Designing a nanobody against a Lactobacillus DUF2922 protein

The surface this nanobody covers on the DUF2922 domain-containing protein from Lactobacillus takes in strands, one face of a helix and the neighbouring loops. It mixes hydrophobic side chains with charged ones and exposed backbone. All structures and binding outcomes here come from computer prediction, and none is an experimental measurement.

Target sequence: MNKVLKLIFNNSKGKTSVITLHNPKSVDADTAKAAMQKIIDANIFDNAEINPYATIVGAKYYETQSTPIFDAE

Starting nanobody: QVQLQESGGGLVQPGGSLRLSCTASESLDSLIFVGWYRQISGKERELVARIDISGDRTDYSDSVKGRFTITRDNTKNTVYLQMNSLKRGDTAVYYCNAVRLTDDGLRSIWGQGTQVTVSS

Backbone model:
Amino acid sequence: MNKVLKLIFNNSKGKTSVITLHNPKSVDADTAKAAMQKIIDANIFDNAEINPYATIVGAKYYETQSTPIFDAE
Amino acid sequence: QVQLQESGGGLVQPGGSLRLSCTASESLDSLIFVGWYRQISGKERELVARIDISGDRTDYSDSVKGRFTITRDNTKNTVYLQMNSLKRGDTAVYYCNAVRLTDDGLRSIWGQGTQVTVSS
Repeated sequence: MNKVLKLIFNNSKGKTSVITLHNPKSVDADTAKAAMQKIIDANIFDNAEINPYATIVGAKYYETQSTPIFDAE
Repeated sequence: QVQLQESGGGLVQPGGSLRLSCTASESLDSLIFVGWYRQISGKERELVARIDISGDRTDYSDSVKGRFTITRDNTKNTVYLQMNSLKRGDTAVYYCNAVRLTDDGLRSIWGQGTQVTVSS
């Protein structure tokens, strides 16, 4: 079972930009939102033509699971 | 706790090259950003280069653009800084930095630093 946390932003051109974290810690909504706001406020790509982290869209966990039907021997 | 181990510093002549390595004690995919800062003697620590692990986006300070390249190797949990065309003004202690999200927020982790000296 693979679980990732996606932190979803809009970039400075209004398009979606996503941070995907593998093996994420369990975080509540307030913690995730505060972390995302700190990323925006730090302006860490201020030399880039497009700021990838301009506004918050949301944060989601994604889980995927595969159940084998058969495996070749 | 994530720990960062730097290596690759040393003495080099102007125009020379060095590659710095920063190895994390956990998978890079658990980190948001990894980068390099430097402290030139008598000055504040400044950003050199940073990589957004999830998106492979990079950022460089103006003073190193075109000369330094940040890359990563997930299989070795290592981020590299290739420093070419080194100048005497690049002499500094270089620090690896990582940012991760914990259950109580963003946490910044620093290495102990590696000295780069550019001198003839």

Residues are numbered sequentially along each chain, without an antibody numbering scheme. Every swap is in the nanobody, and residues of the other chain are marked as the target's. Each design is built on the current lead, initially the starting nanobody, and compared with it.

What happens with S30V+R50G, in CDR1 and CDR2?

Prediction: The modelled interface deteriorates. Position 30 only brushes the target with either residue. R50, however, lies against target I44 and hydrogen-bonds to its backbone, and glycine loses both contacts. That loss may outweigh the new contacts between nanobody D59 and target N47, though neither swap is tested alone.

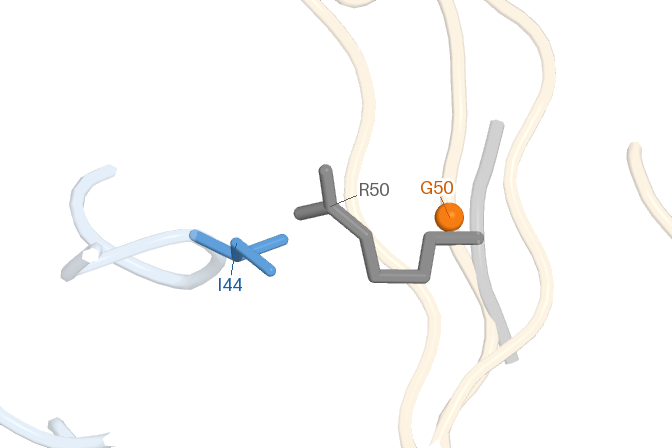
R50G beside target I44, with the old side chain gray, the new one orange and target residues blue. In every panel, a dashed line is a polar contact in that particular model; some don't hold up in repeat predictions, and the text doesn't count them.

How does F33W+G105Y, in CDR1 and CDR3, fare?

Prediction: Predicted affinity decreases sharply, and the model cannot place the nanobody with confidence. Originally F33 nestles against target I39, I44 and F45, while G105 skims target T31. Both replacements add bulk, so either could crowd the interface.

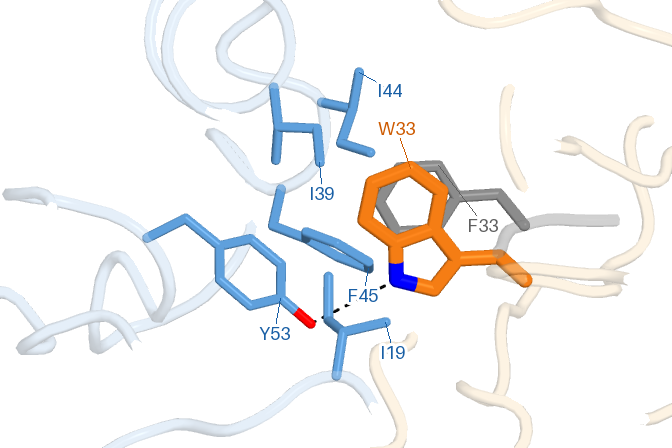
F33W with target I39, I44 and F45.

What about D52N+R57S, both in CDR2?

Prediction: This pair is predicted to weaken binding. N52 keeps the aspartate's hydrogen bond to target Y53 but loses its packing against target F45. Serine lacks the reach of R57, which rests on target P52. Preserving the hydrogen bond appears insufficient when the surrounding packing goes.

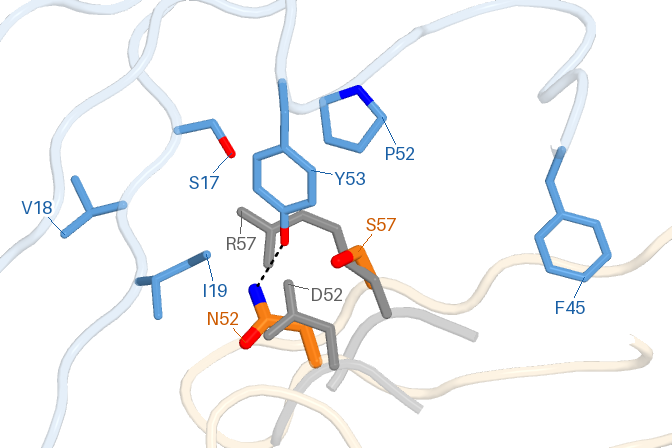
D52N+R57S with target F45, P52 and Y53.

And D52Y on its own?

Prediction: Predicted affinity is essentially unchanged. Tyrosine trades the hydrogen bond to target Y53 and the contact with target F45 for packing against Y53. Nearby contacts rearrange, with nanobody L47 now meeting F45. Gains and losses seem to cancel, and the starting nanobody remains the current lead.

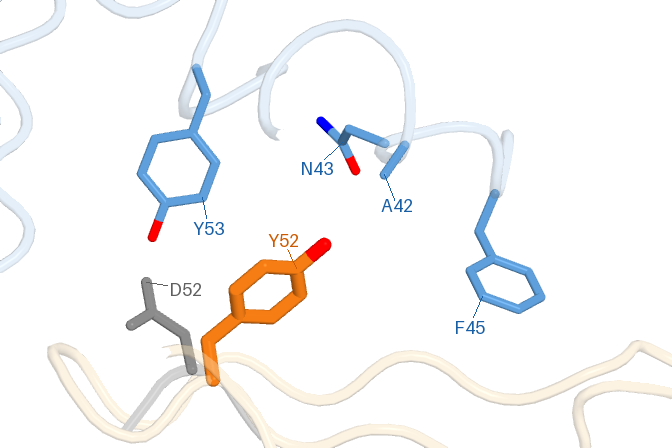
D52Y with target F45 and Y53.

What follows from L101F+L106I in CDR3?

Prediction: The modelled interface deteriorates greatly, leaving no reliable binding pose. L101 ordinarily sits among target L7, L21 and V27, and L106 lies along the target helix at A35 and K38. Both replacements are hydrophobic too, which suggests that shape matters at one or both sites.

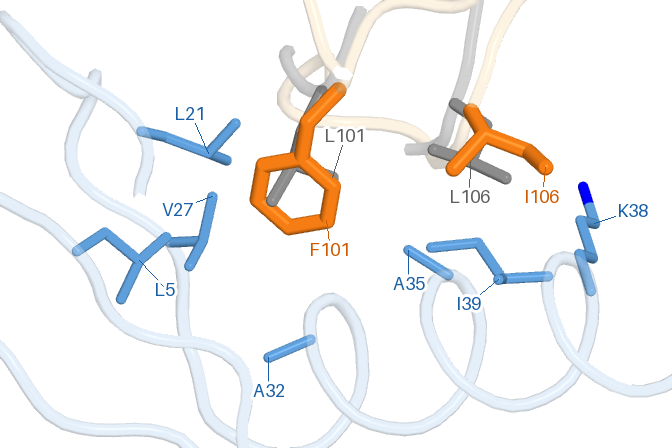
L101F+L106I with target L21, V27, A35 and K38.

What does G55I do in CDR2?

Prediction: Predicted affinity increases. Glycine makes no lasting contact, whereas isoleucine reaches the nonpolar ring of target P52, a plausible source of the gain. Elsewhere, nanobody I32 picks up target I39 and nanobody D59 no longer sits near the like-charged target D46, although nanobody F33 and D52 each lose a packing contact. This design becomes the current lead.

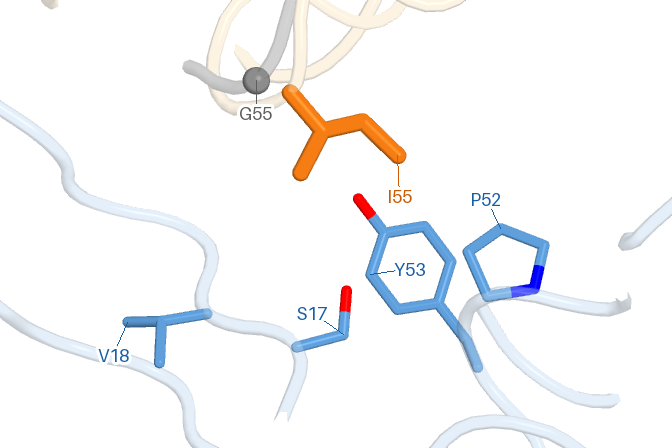
G55I with target P52 and Y53.

Does T102G in CDR3 make a difference?

Prediction: The modelled interface holds about steady. Threonine and glycine alike only graze target K25, V27 and T31, so this side chain probably contributes little. The swap is not kept.

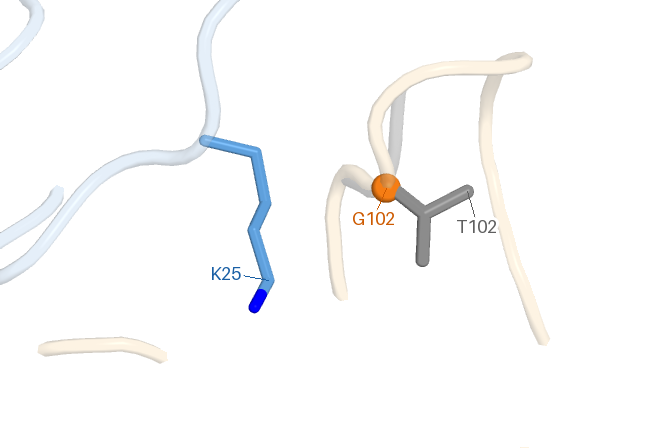
T102G beside target K25.

What if a CDR2 swap joins it, giving S54N+T102G?

Prediction: Predicted affinity decreases. Because T102G alone is neutral, suspicion falls on S54N. Like serine, asparagine touches target I19 and hydrogen-bonds to the backbone of target T20, yet nanobody I32 loses target I39. The larger residue may nudge the nanobody out of position.

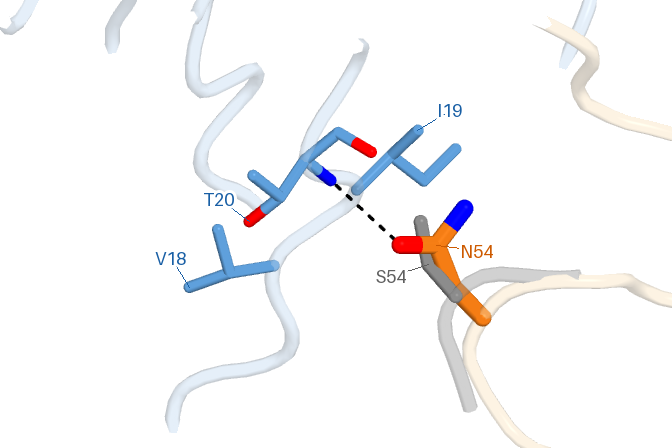
S54N with target V18, I19 and T20.

Where does D103F+L106M, in CDR3, take us?

Prediction: The pair is predicted to weaken binding severely, and no dependable pose emerges. In the current lead, D103 hovers by target K25, S26, V27 and T31, while L106 fits against target A35, K38 and I39. An aromatic ring may not suit that fairly polar edge, or flexible methionine may fit the helix poorly; this design cannot separate the two.

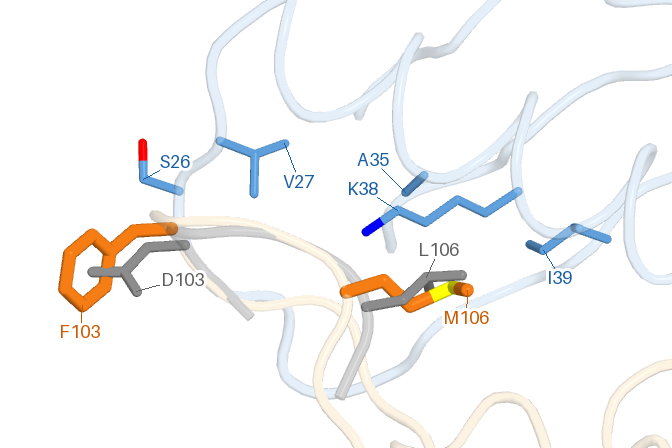
D103F+L106M with target S26, V27, A35, K38 and I39.

How does the CDR2 swap S54W turn out?

Prediction: Predicted affinity decreases steeply, with the nanobody's placement now uncertain. Serine lies against the target strand at I19 and T20, near enough to hydrogen-bond to the backbone. There is probably no room for tryptophan's double ring.

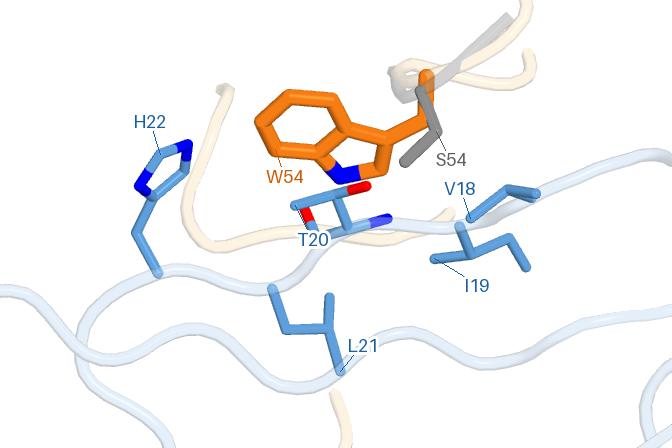
S54W with target I19, T20 and L21.

What should we expect of R100A+D103E in CDR3?

Prediction: The modelled interface improves. R100 puts a positive charge near target K25, and alanine removes it without making a steady contact of its own. E103 retains the aspartate's negative charge and glancing contacts. Relief of repulsion is the likeliest explanation, though the swaps are not tested separately. Both pass into the current lead.

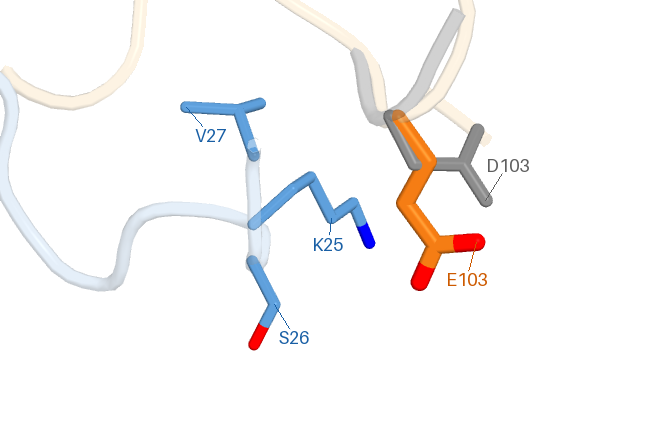
D103E with target K25, S26 and V27.

What is the effect of I55V in CDR2?

Prediction: The swap is predicted to weaken binding. Valine, one carbon smaller, loses the packing on target P52 and merely brushes target Y53. This supports the idea that isoleucine's reach is what makes it useful. I55 stays.

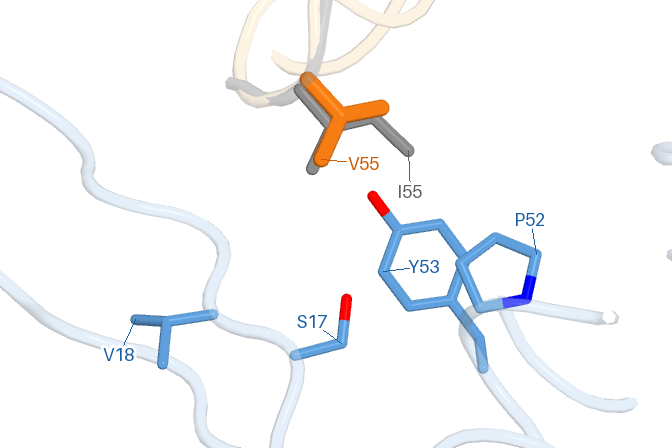
I55V with target P52 and Y53.

How about L101Y+E103Q in CDR3?

Prediction: The modelled interface deteriorates markedly. Of leucine's partners, target L7, L21 and V27, tyrosine keeps only L21. Q103 gives up the negative charge, though it now rests against target K25. Farther away, nanobody D29 loses its backbone hydrogen bond and packing with target H22, and nanobody I32 loses target I39. A bulky ring at 101 may be displacing the nanobody, but E103Q could contribute.

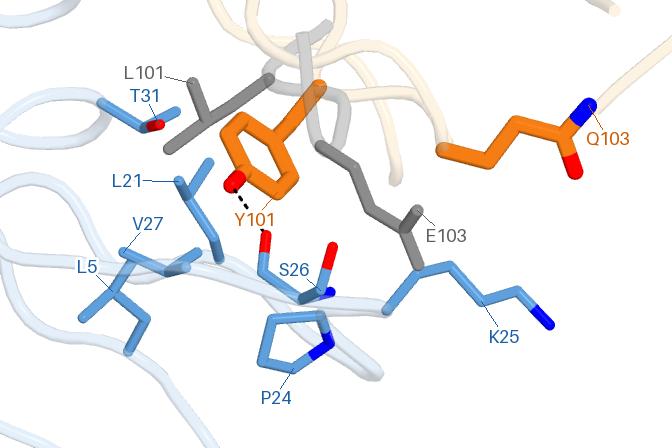
L101Y+E103Q with target L21, K25 and V27.

What comes of S54L in CDR2?

Prediction: A large decrease in predicted affinity follows, and the model settles on no trustworthy pose. Leucine might seem a natural partner for target I19, but its side chain cannot hydrogen-bond to target T20. Since asparagine keeps that bond and still fares worse than serine, size looks like the common problem.

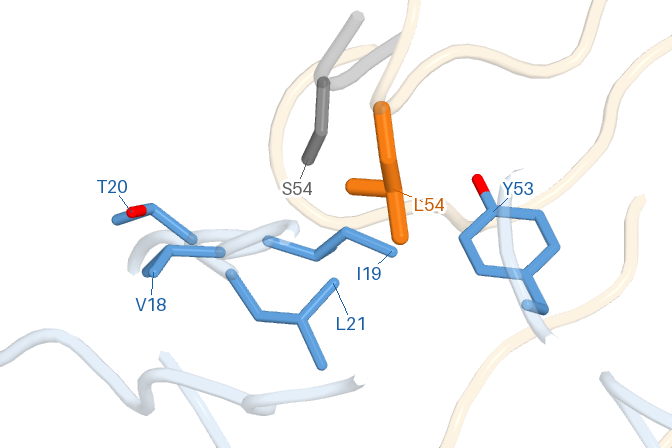
S54L with target I19, T20 and L21.

What does L101F+D104T bring to CDR3?

Prediction: These swaps are predicted to weaken binding substantially. Phenylalanine keeps target L21 and V27, loses L7, and adds L5, A32 and A35. Position 104 only skims target T31 before and after. The contacts alone do not explain so large a drop. The ring may fit poorly despite its wider reach, or the charge lost at 104 may matter.

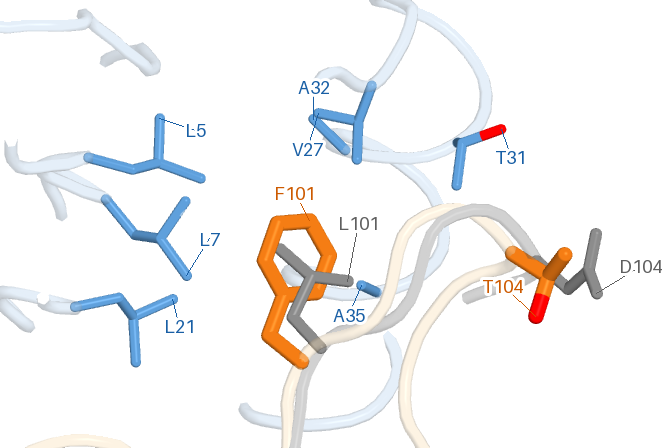
L101F+D104T with target L5, L7, L21, V27 and T31.

And what of D29L+F33Y in CDR1?

Prediction: Predicted affinity increases. L29 preserves the packing against target H22 and the backbone-to-backbone hydrogen bond, which needs no particular side chain. Y33 touches target I39 and Y53 more lightly than F33 does. Leucine may offer the histidine ring a better nonpolar surface, but the contacts show no clear cause and neither swap can claim the credit. This design becomes the current lead.

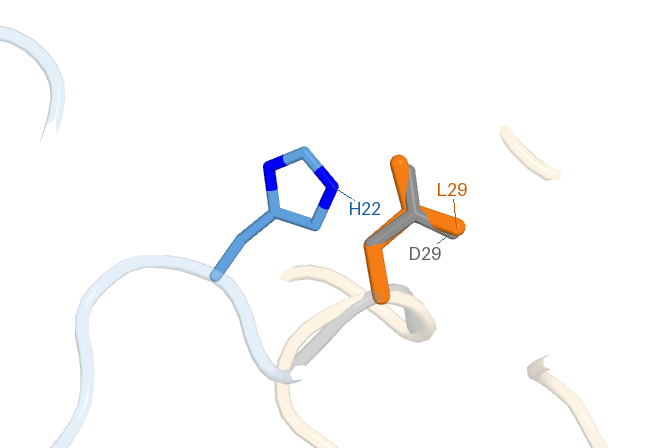
D29L beside target H22.

The best design overall therefore carries D29L+F33Y+G55I+R100A+D103E. Its interface is modelled with confidence and is greatly improved over the start.

Final nanobody: QVQLQESGGGLVQPGGSLRLSCTASESLLSLIYVGWYRQISGKERELVARIDISIDRTDYSDSVKGRFTITRDNTKNTVYLQMNSLKRGDTAVYYCNAVALTEDGLRSIWGQGTQVTVSS

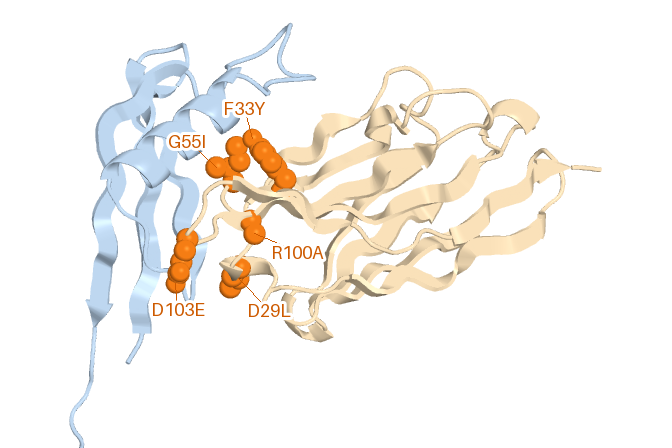
The final complex, with the target pale blue, the nanobody pale orange and the side chains that differ from the start as orange spheres.

So what does this target want from a binder? The predictions favor well-fitted aliphatic side chains on its hydrophobic surface: L101 against target L7, L21 and V27, L106 along the target helix, I32 against target I19, L21 and I39, and I55 reaching target P52. Framework L47 covers target I44 and F45. Around these, they favor a small hydrogen-bonding serine at 54 for target T20, and a backbone at 29 that pairs with target H22. Position 52 can meet target Y53 with either aspartate or tyrosine, and the best design retains R57, there hydrogen-bonded to the backbone of target I50. Near target K25, the favored combination is a small neutral residue at 100 and an acidic one at 103.

The predictions argue against enlarging 54 or shortening 55. More tentatively, since these swaps come only in pairs, they discourage aromatic rings at 101, replacing L106, stripping the arginine from 50 or 57, and keeping a positive charge beside target K25.